Engineer: The target is the Trk system potassium uptake protein TrkA, from Mycoplasmatota.

Target sequence: MKRADYCVIGIGRFGIKVASKLKELGCKVLILDKSKEKINLEAKRFDFAIHLDATDIMSLADVAINNFDTVILSVSSIEESIIIATNLRELKVKNIIARAKNDVHKRVLKTFGVKEAVIPEEIVGENVAMRVVHSINSEIISIDEDISLVRVYASSKDVVNKKLIDVDVRNKTKANIISITREYKSIYPITADTVILKNDLITAACNNADISKFLKLMSSDNS

Starting minibinder: MSFSERMKRFLRKIRKILDSGATDEQYDKLLKLMQIIIDEAGEEGVDTEDYREFHRDYTDIVREGKEAGKSSMKIFREVMERLVDKD

Predicted structure:
Amino acid sequence: MKRADYCVIGIGRFGIKVASKLKELGCKVLILDKSKEKINLEAKRFDFAIHLDATDIMSLADVAINNFDTVILSVSSIEESIIIATNLRELKVKNIIARAKNDVHKRVLKTFGVKEAVIPEEIVGENVAMRVVHSINSEIISIDEDISLVRVYASSKDVVNKKLIDVDVRNKTKANIISITREYKSIYPITADTVILKNDLITAACNNADISKFLKLMSSDNS
Amino acid sequence: MSFSERMKRFLRKIRKILDSGATDEQYDKLLKLMQIIIDEAGEEGVDTEDYREFHRDYTDIVREGKEAGKSSMKIFREVMERLVDKD
Repeated sequence: MKRADYCVIGIGRFGIKVASKLKELGCKVLILDKSKEKINLEAKRFDFAIHLDATDIMSLADVAINNFDTVILSVSSIEESIIIATNLRELKVKNIIARAKNDVHKRVLKTFGVKEAVIPEEIVGENVAMRVVHSINSEIISIDEDISLVRVYASSKDVVNKKLIDVDVRNKTKANIISITREYKSIYPITADTVILKNDLITAACNNADISKFLKLMSSDNS
Repeated sequence: MSFSERMKRFLRKIRKILDSGATDEQYDKLLKLMQIIIDEAGEEGVDTEDYREFHRDYTDIVREGKEAGKSSMKIFREVMERLVDKD
């Protein structure tokens, strides 16, 4: 028996991007929106698309919303967002990820039991700033205020064709290399004897203050 | 549905949830969020008499209550009594 894994409530710009990516990743996705026009436009792309008003708790019950692994709440109206969040909690939805417009909206969502609320502009803004300050040949994913996951291609003469123990990444940068991806295969776990090759994709955990040192160690010098 | 009717519907839903034992901090956060919702509606171009009356009355009740040292729970009760349950 097939089941939808995820539900996205609200298919504005953020919601439709989440739903589209989940589908690309092979997930079964239900999209819900109160705009019949938006649902009609997207119905060809998604196996499950329903026009409904999620502020009506009975409508959510009719689609058995509590059977989804995670519900993504992405409506633009702050008051509707909170009403829907309380409906989802009343219906015992296991995991809710909500889009918040601002810090106060995020805090109130948490008060009503939504433990994961995100402000997309904050996440993207931080990413853009880190990319501007660091190299554009790397990916930086914030874990928390202090620590990020950094992914970078190895190209520096200081690391290429050398063993991890000889590069001494931890003492030079305080970064912890987690894995290496080579030719679409992961090298994990890594050891002190693991050799870094040119264009290996290095994944490491790093304090935000040390990211520049780590990127400089891994990447080729540009002047 | 008018702006005030939308806000009353929202506040009635929230009152039911808060009656189960909310803290004063939770009431305070809600009062702040209500102010944000009301202010943003005006910035987005809502400018009906219904909106202006609700905005003024809400803002005045909250300000008066804070100046009098009332708890956020008492201020919320006054909002409900004077704006929502009046009819």

Analyst: Every structure and binding outcome here is computed, and none comes from an assay.

Engineer: With Leu33→Gln, does the binder still hold onto the target as well as before?

Analyst: No, it is predicted to hold less well. Leu33, on the binder's second helix, nestles among the target's Ile78, Ile82, Val104, His105 and Val108. With glutamine, the binder has no reliable placement, so its new contacts are unknown. A polar amide probably suits this largely hydrophobic patch poorly.

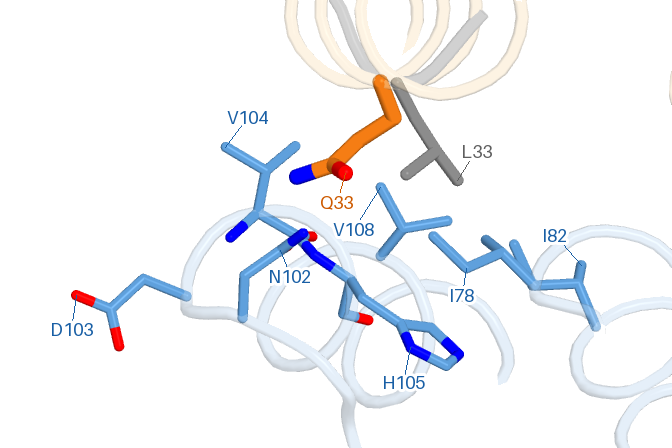
Leu33→Gln overlaid on the earlier pose, with the old side chain gray, the new one orange, and target Ile78, Ile82, Val104, His105, Val108 and neighbors blue. The close-ups each come from a single predicted structure, whose polar contacts are dashed; the text counts only contacts that most of the models share.

Engineer: Would Phe10→Tyr + Ile37→Arg likely compromise the binder's hold?

Analyst: Yes, the predicted hold is weaker. Phe10, on the binder's first helix, lies against target Glu79, Ile82 and Ile83, while Ile37, on the second, meets target Ile78. The variant's position is uncertain. Both substitutions bring polar groups to hydrophobic contacts, and either could be responsible.

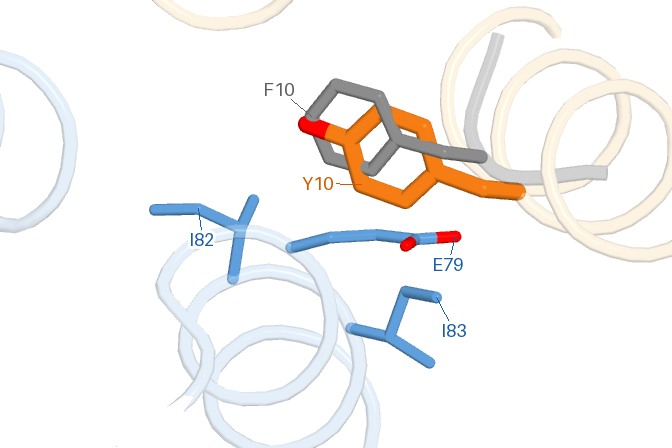
Phe10→Tyr beside target Glu79, Ile82 and Ile83.

Engineer: Can you tell me whether Lys13→Ile + Leu33→Arg damages the interface?

Analyst: Yes, binding is expected to suffer, and no dependable arrangement emerges. Binder Lys13 rests on target Ile83 and hydrogen-bonds to target Asn87, a bond that isoleucine's side chain cannot make. Arginine would put a charge into the hydrophobic patch that binder Leu33 occupies. That fits the glutamine result, though the two effects cannot be separated here.

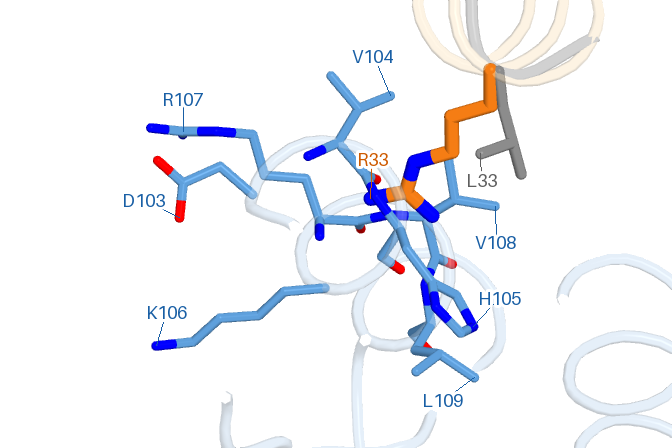
Leu33→Arg overlaid on the earlier pose, with target residues Asp103 through Leu109.

Engineer: Would you expect Glu40→Arg to loosen the hold?

Analyst: Yes, it loosens in the prediction. Glu40, on the binder's second helix, forms a salt bridge with Lys101 in a target loop. Where arginine settles is unclear, but reversing the charge plausibly turns attraction into repulsion.

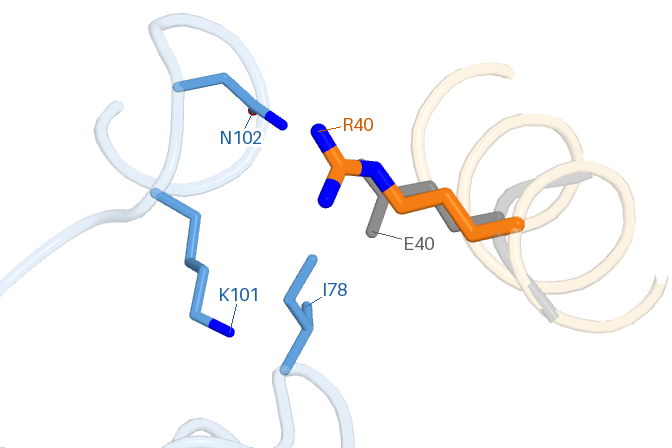
Glu40→Arg with target Ile78, Lys101 and Asn102.

Engineer: Judge the Phe10→Ala + Gln26→Glu variant: does binding drop?

Analyst: Yes, predicted binding drops, and the binder cannot be placed with confidence. Alanine removes the ring that covers target Glu79, Ile82 and Ile83, possibly leaving a gap. Glutamate adds a charge where Gln26, on the binder's second helix, leans on target Thr111. The loss could come from either or both.

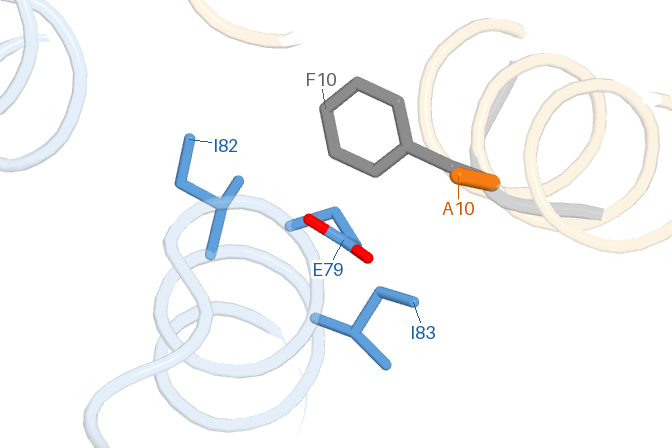
Phe10→Ala superimposed on the earlier pose, with target Glu79, Ile82 and Ile83.

Engineer: Does the Glu44→Tyr variant hold on as well as the working design?

Analyst: No, its modelled hold is poorer. Binder Glu44 sits one helical turn beyond Glu40 and also pairs with target Lys101. Tyrosine's contacts are unresolved, but a neutral ring cannot form that salt bridge, which may explain the loss.

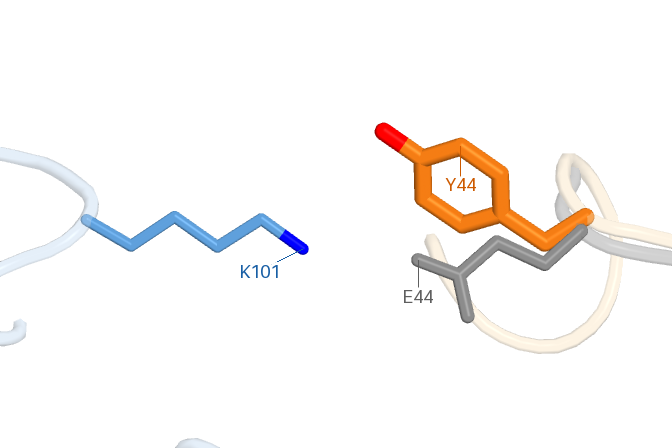
Glu44→Tyr beside target Lys101.

Engineer: Is Phe10→Val likely to compromise the hold?

Analyst: Yes, it is predicted to, and the variant has no clear bound position. This time binder position 10 changes alone. Valine is hydrophobic but short, so it probably cannot reach target Ile82 and Ile83 as phenylalanine does.

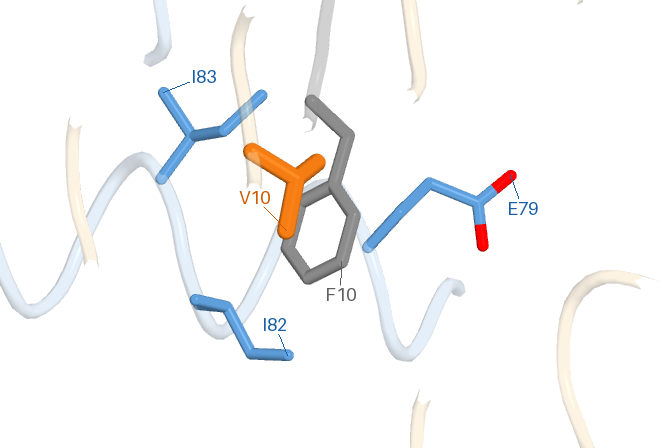
Phe10→Val with target Glu79, Ile82 and Ile83.

Engineer: Could you tell me whether Glu40→Leu harms the interface?

Analyst: Yes, computed binding suffers. Leucine cannot keep the salt bridge to target Lys101, and no trustworthy structure shows what it does instead. Since a neutral replacement loses ground as well as a positive one, the negative charge at binder position 40 seems to matter in itself.

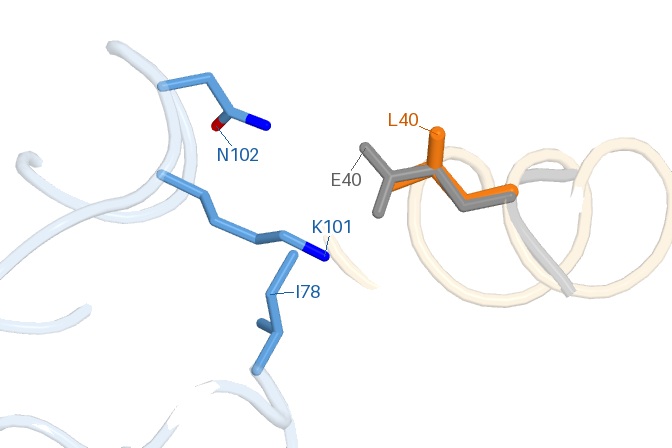
Glu40→Leu overlaid on the earlier pose, with target Ile78, Lys101 and Asn102.

Engineer: Do you expect Phe10→Asn to loosen the binder's grip?

Analyst: Yes, the modelled grip loosens, with no settled placement. Asparagine is small and polar, probably a poor substitute for a ring lying on target Ile82 and Ile83. The starting sequence remains the working design.

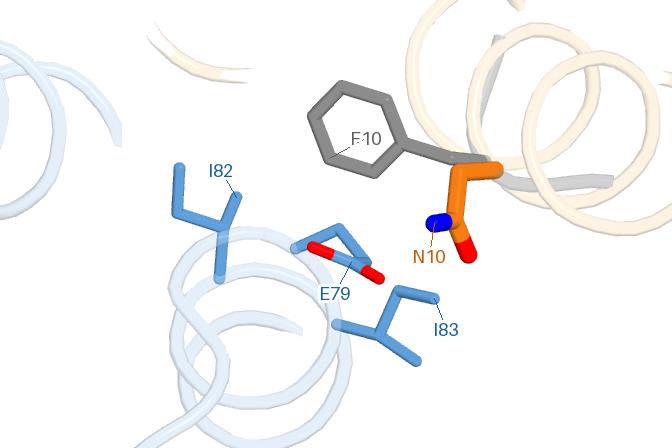
Phe10→Asn superimposed on the earlier pose, with target Glu79, Ile82 and Ile83.

Engineer: Judge Ser20→Glu + Lys32→Glu: does binding to the target drop?

Analyst: No, predicted binding climbs, and both substitutions enter the working design. On the binder's first helix, Ser20 has no steady partner, whereas Glu20 grazes target Arg89. On the second, Lys32 only brushes target Val104, whereas Glu32 rests against it. Elsewhere, binder Lys13 shifts from target Ile83 to Thr86, and binder Lys29 comes near the like-charged target Arg107. A more negative binder may suit a surface bordered by arginines, but neither substitution can take the credit alone.

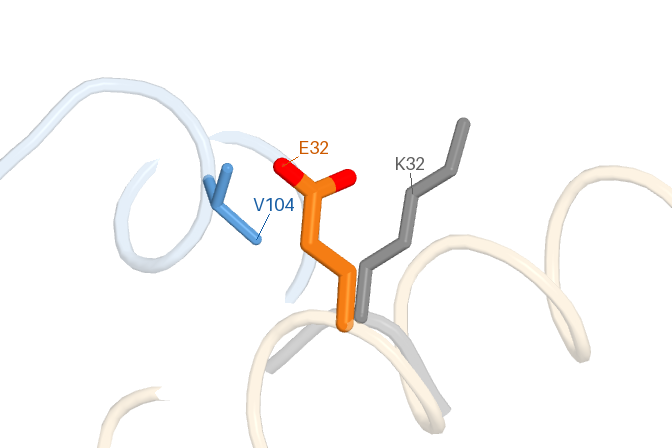
Lys32→Glu beside target Val104.

Engineer: Does the Met7→Arg + Glu40→Tyr variant hold on as well as this working design?

Analyst: No, it is predicted to hold far less well, so neither substitution is kept. Met7, on the binder's first helix, lies against target Glu79. Arginine might look like a natural partner for that acid, but there is no credible pose to show a pairing. Tyrosine gives up the bridge to target Lys101, in line with the other losses at binder position 40, although its share of this one is unknown.

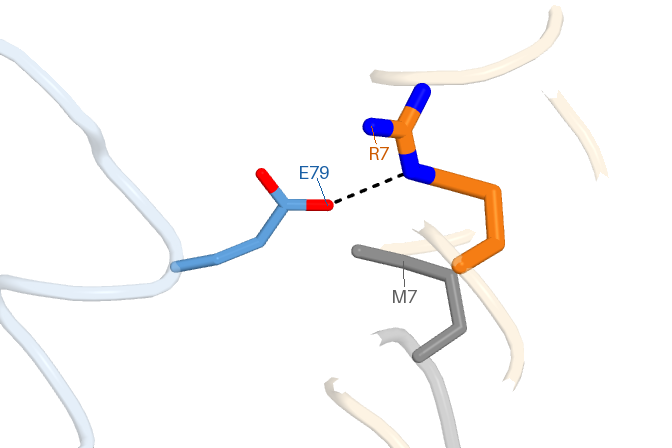
Met7→Arg beside target Glu79.

Engineer: Would Phe10→Leu likely compromise the hold?

Analyst: Unlikely; the predicted hold tightens, and leucine joins the working design. It keeps phenylalanine's contacts with target Ile82 and Ile83 but leaves Glu79. Meanwhile, binder Ile17 gains contact with target Arg89, and binder Glu25 forms a salt bridge with target Arg107. Leucine reaches farther than valine, is nonpolar unlike asparagine, and is less bulky than phenylalanine, so it may cover the patch while letting the helices seat better.

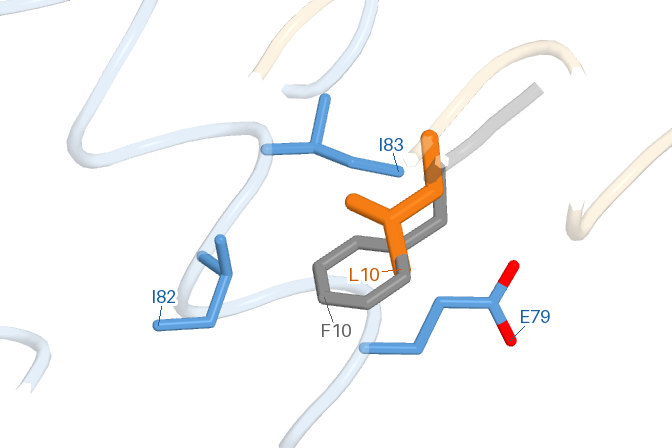
Phe10→Leu with target Glu79, Ile82 and Ile83.

Engineer: Can you say whether Lys70→Pro damages the interface?

Analyst: Yes, binding is expected to suffer badly, so lysine stays. Lys70 lies in a binder loop with no lasting target contact, and the proline variant cannot be reliably positioned. The contacts do not explain this result. Proline restricts the backbone and might disturb the fold that supports the binding helices.

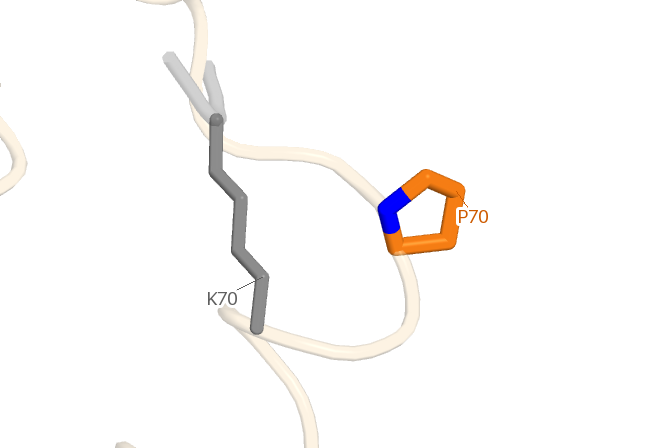
Lys70→Pro overlaid on the earlier pose, with no target residue near enough to draw.

Engineer: Would you expect Leu30→Val to loosen the hold?

Analyst: No, the computed hold tightens, and valine is carried forward. At this position on the binder's second helix, both side chains sit against target Val108. Elsewhere, a salt bridge between binder Lys13 and target Glu90 is lost, so the contacts offer no clear reason for the gain. A smaller side chain may simply fit more comfortably.

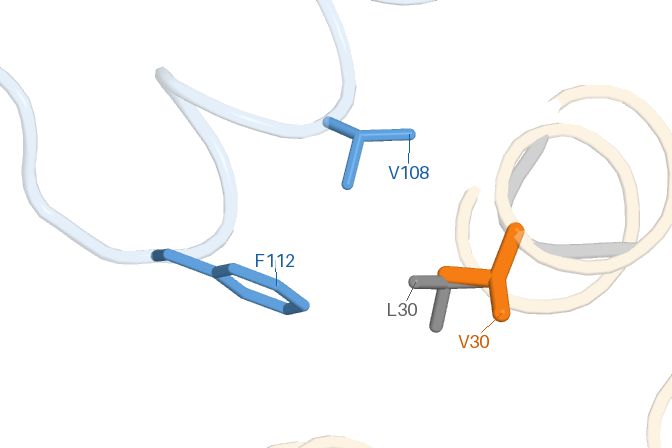
Leu30→Val with target Val108 and Phe112.

Engineer: Judge the Ile36→Val variant: does binding drop?

Analyst: Yes, it drops in the prediction, and the working design keeps isoleucine. Ile36, on the binder's second helix, presses against target Val104, while valine only skims target Ile78 and Asn102. The bridge from binder Glu25 to target Arg107 also disappears. Isoleucine's extra carbon seems to supply useful reach here.

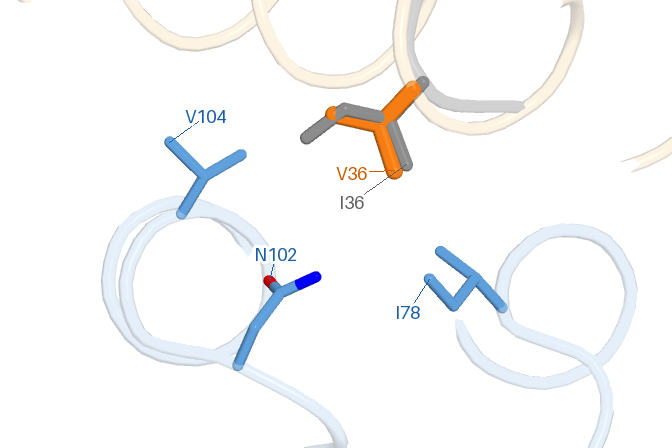
Ile36→Val with target Ile78, Asn102 and Val104.

Engineer: Does the Ile17→Val variant still hold onto the target as well as before?

Analyst: Yes, and it is predicted to hold even better, so valine is kept. Ile17, on the binder's first helix, contacts target Thr86, Arg89 and Phe112. Valine retains Arg89 and Phe112 and lets go of Thr86. Relief of crowding is possible, but the contacts alone do not establish why it helps.

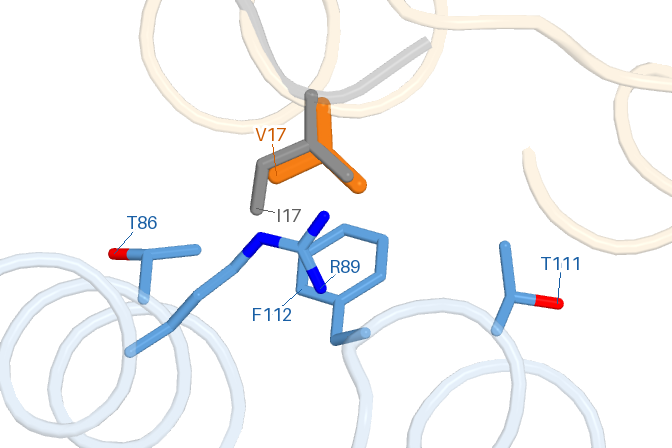
Ile17→Val with target Thr86, Arg89, Thr111 and Phe112.

Engineer: Which design ranks best overall?

Analyst: The one carrying Phe10→Leu + Ile17→Val + Ser20→Glu + Leu30→Val + Lys32→Glu. Its predicted binding is far better than that of the starting design, and its interface is modelled with confidence.

Final sequence: MSFSERMKRLLRKIRKVLDEGATDEQYDKVLELMQIIIDEAGEEGVDTEDYREFHRDYTDIVREGKEAGKSSMKIFREVMERLVDKD

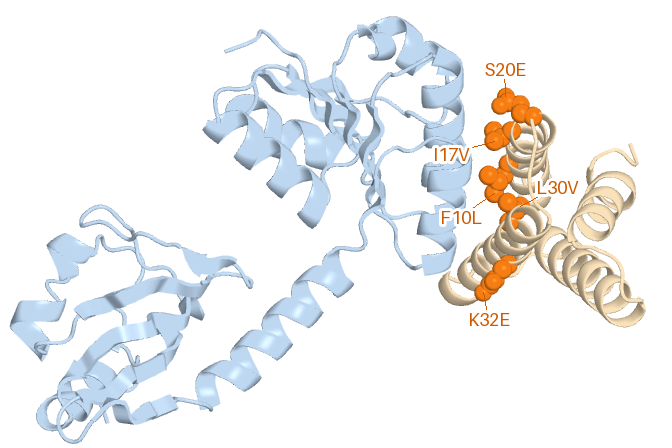
The whole final complex, with the target pale blue, the binder pale orange, and side chains that differ from the start as orange spheres.

Engineer: What does this target want from a binder?

Analyst: The predictions favor two helices presenting a hydrophobic face of well-matched side chains. In the best design, binder Leu33 sits among target Ile78, Ile82, Val104, His105 and Val108. Binder Leu10 meets target Ile82 and, in this model, Glu79, with binder Ile14 and Ile37 extending the nonpolar surface. The preferred size depends on the site: valine is favored at binder positions 17 and 30, facing target Phe112 and Val108 respectively, but leucine does better at 10 and isoleucine at 36.

Around that center, they favor complementary polar groups. Binder Glu40 pairs with target Lys101, and every variant replacing it ranks lower. Binder Glu20, Arg6 and Lys16 form salt bridges with target Arg89, Glu79 and Glu90 respectively, while binder Lys13 hydrogen-bonds to target Asn87. The benefit of binder Glu20 and Glu32 is seen only as a pair. Glutamate is also preferred to tyrosine at binder position 44, although its bridge is absent from the final model.

The predictions argue against polar or charged side chains at binder position 33, short or polar ones at 10, removing the acid at 40, and proline at loop position 70, even though that residue makes no steady contact with the target.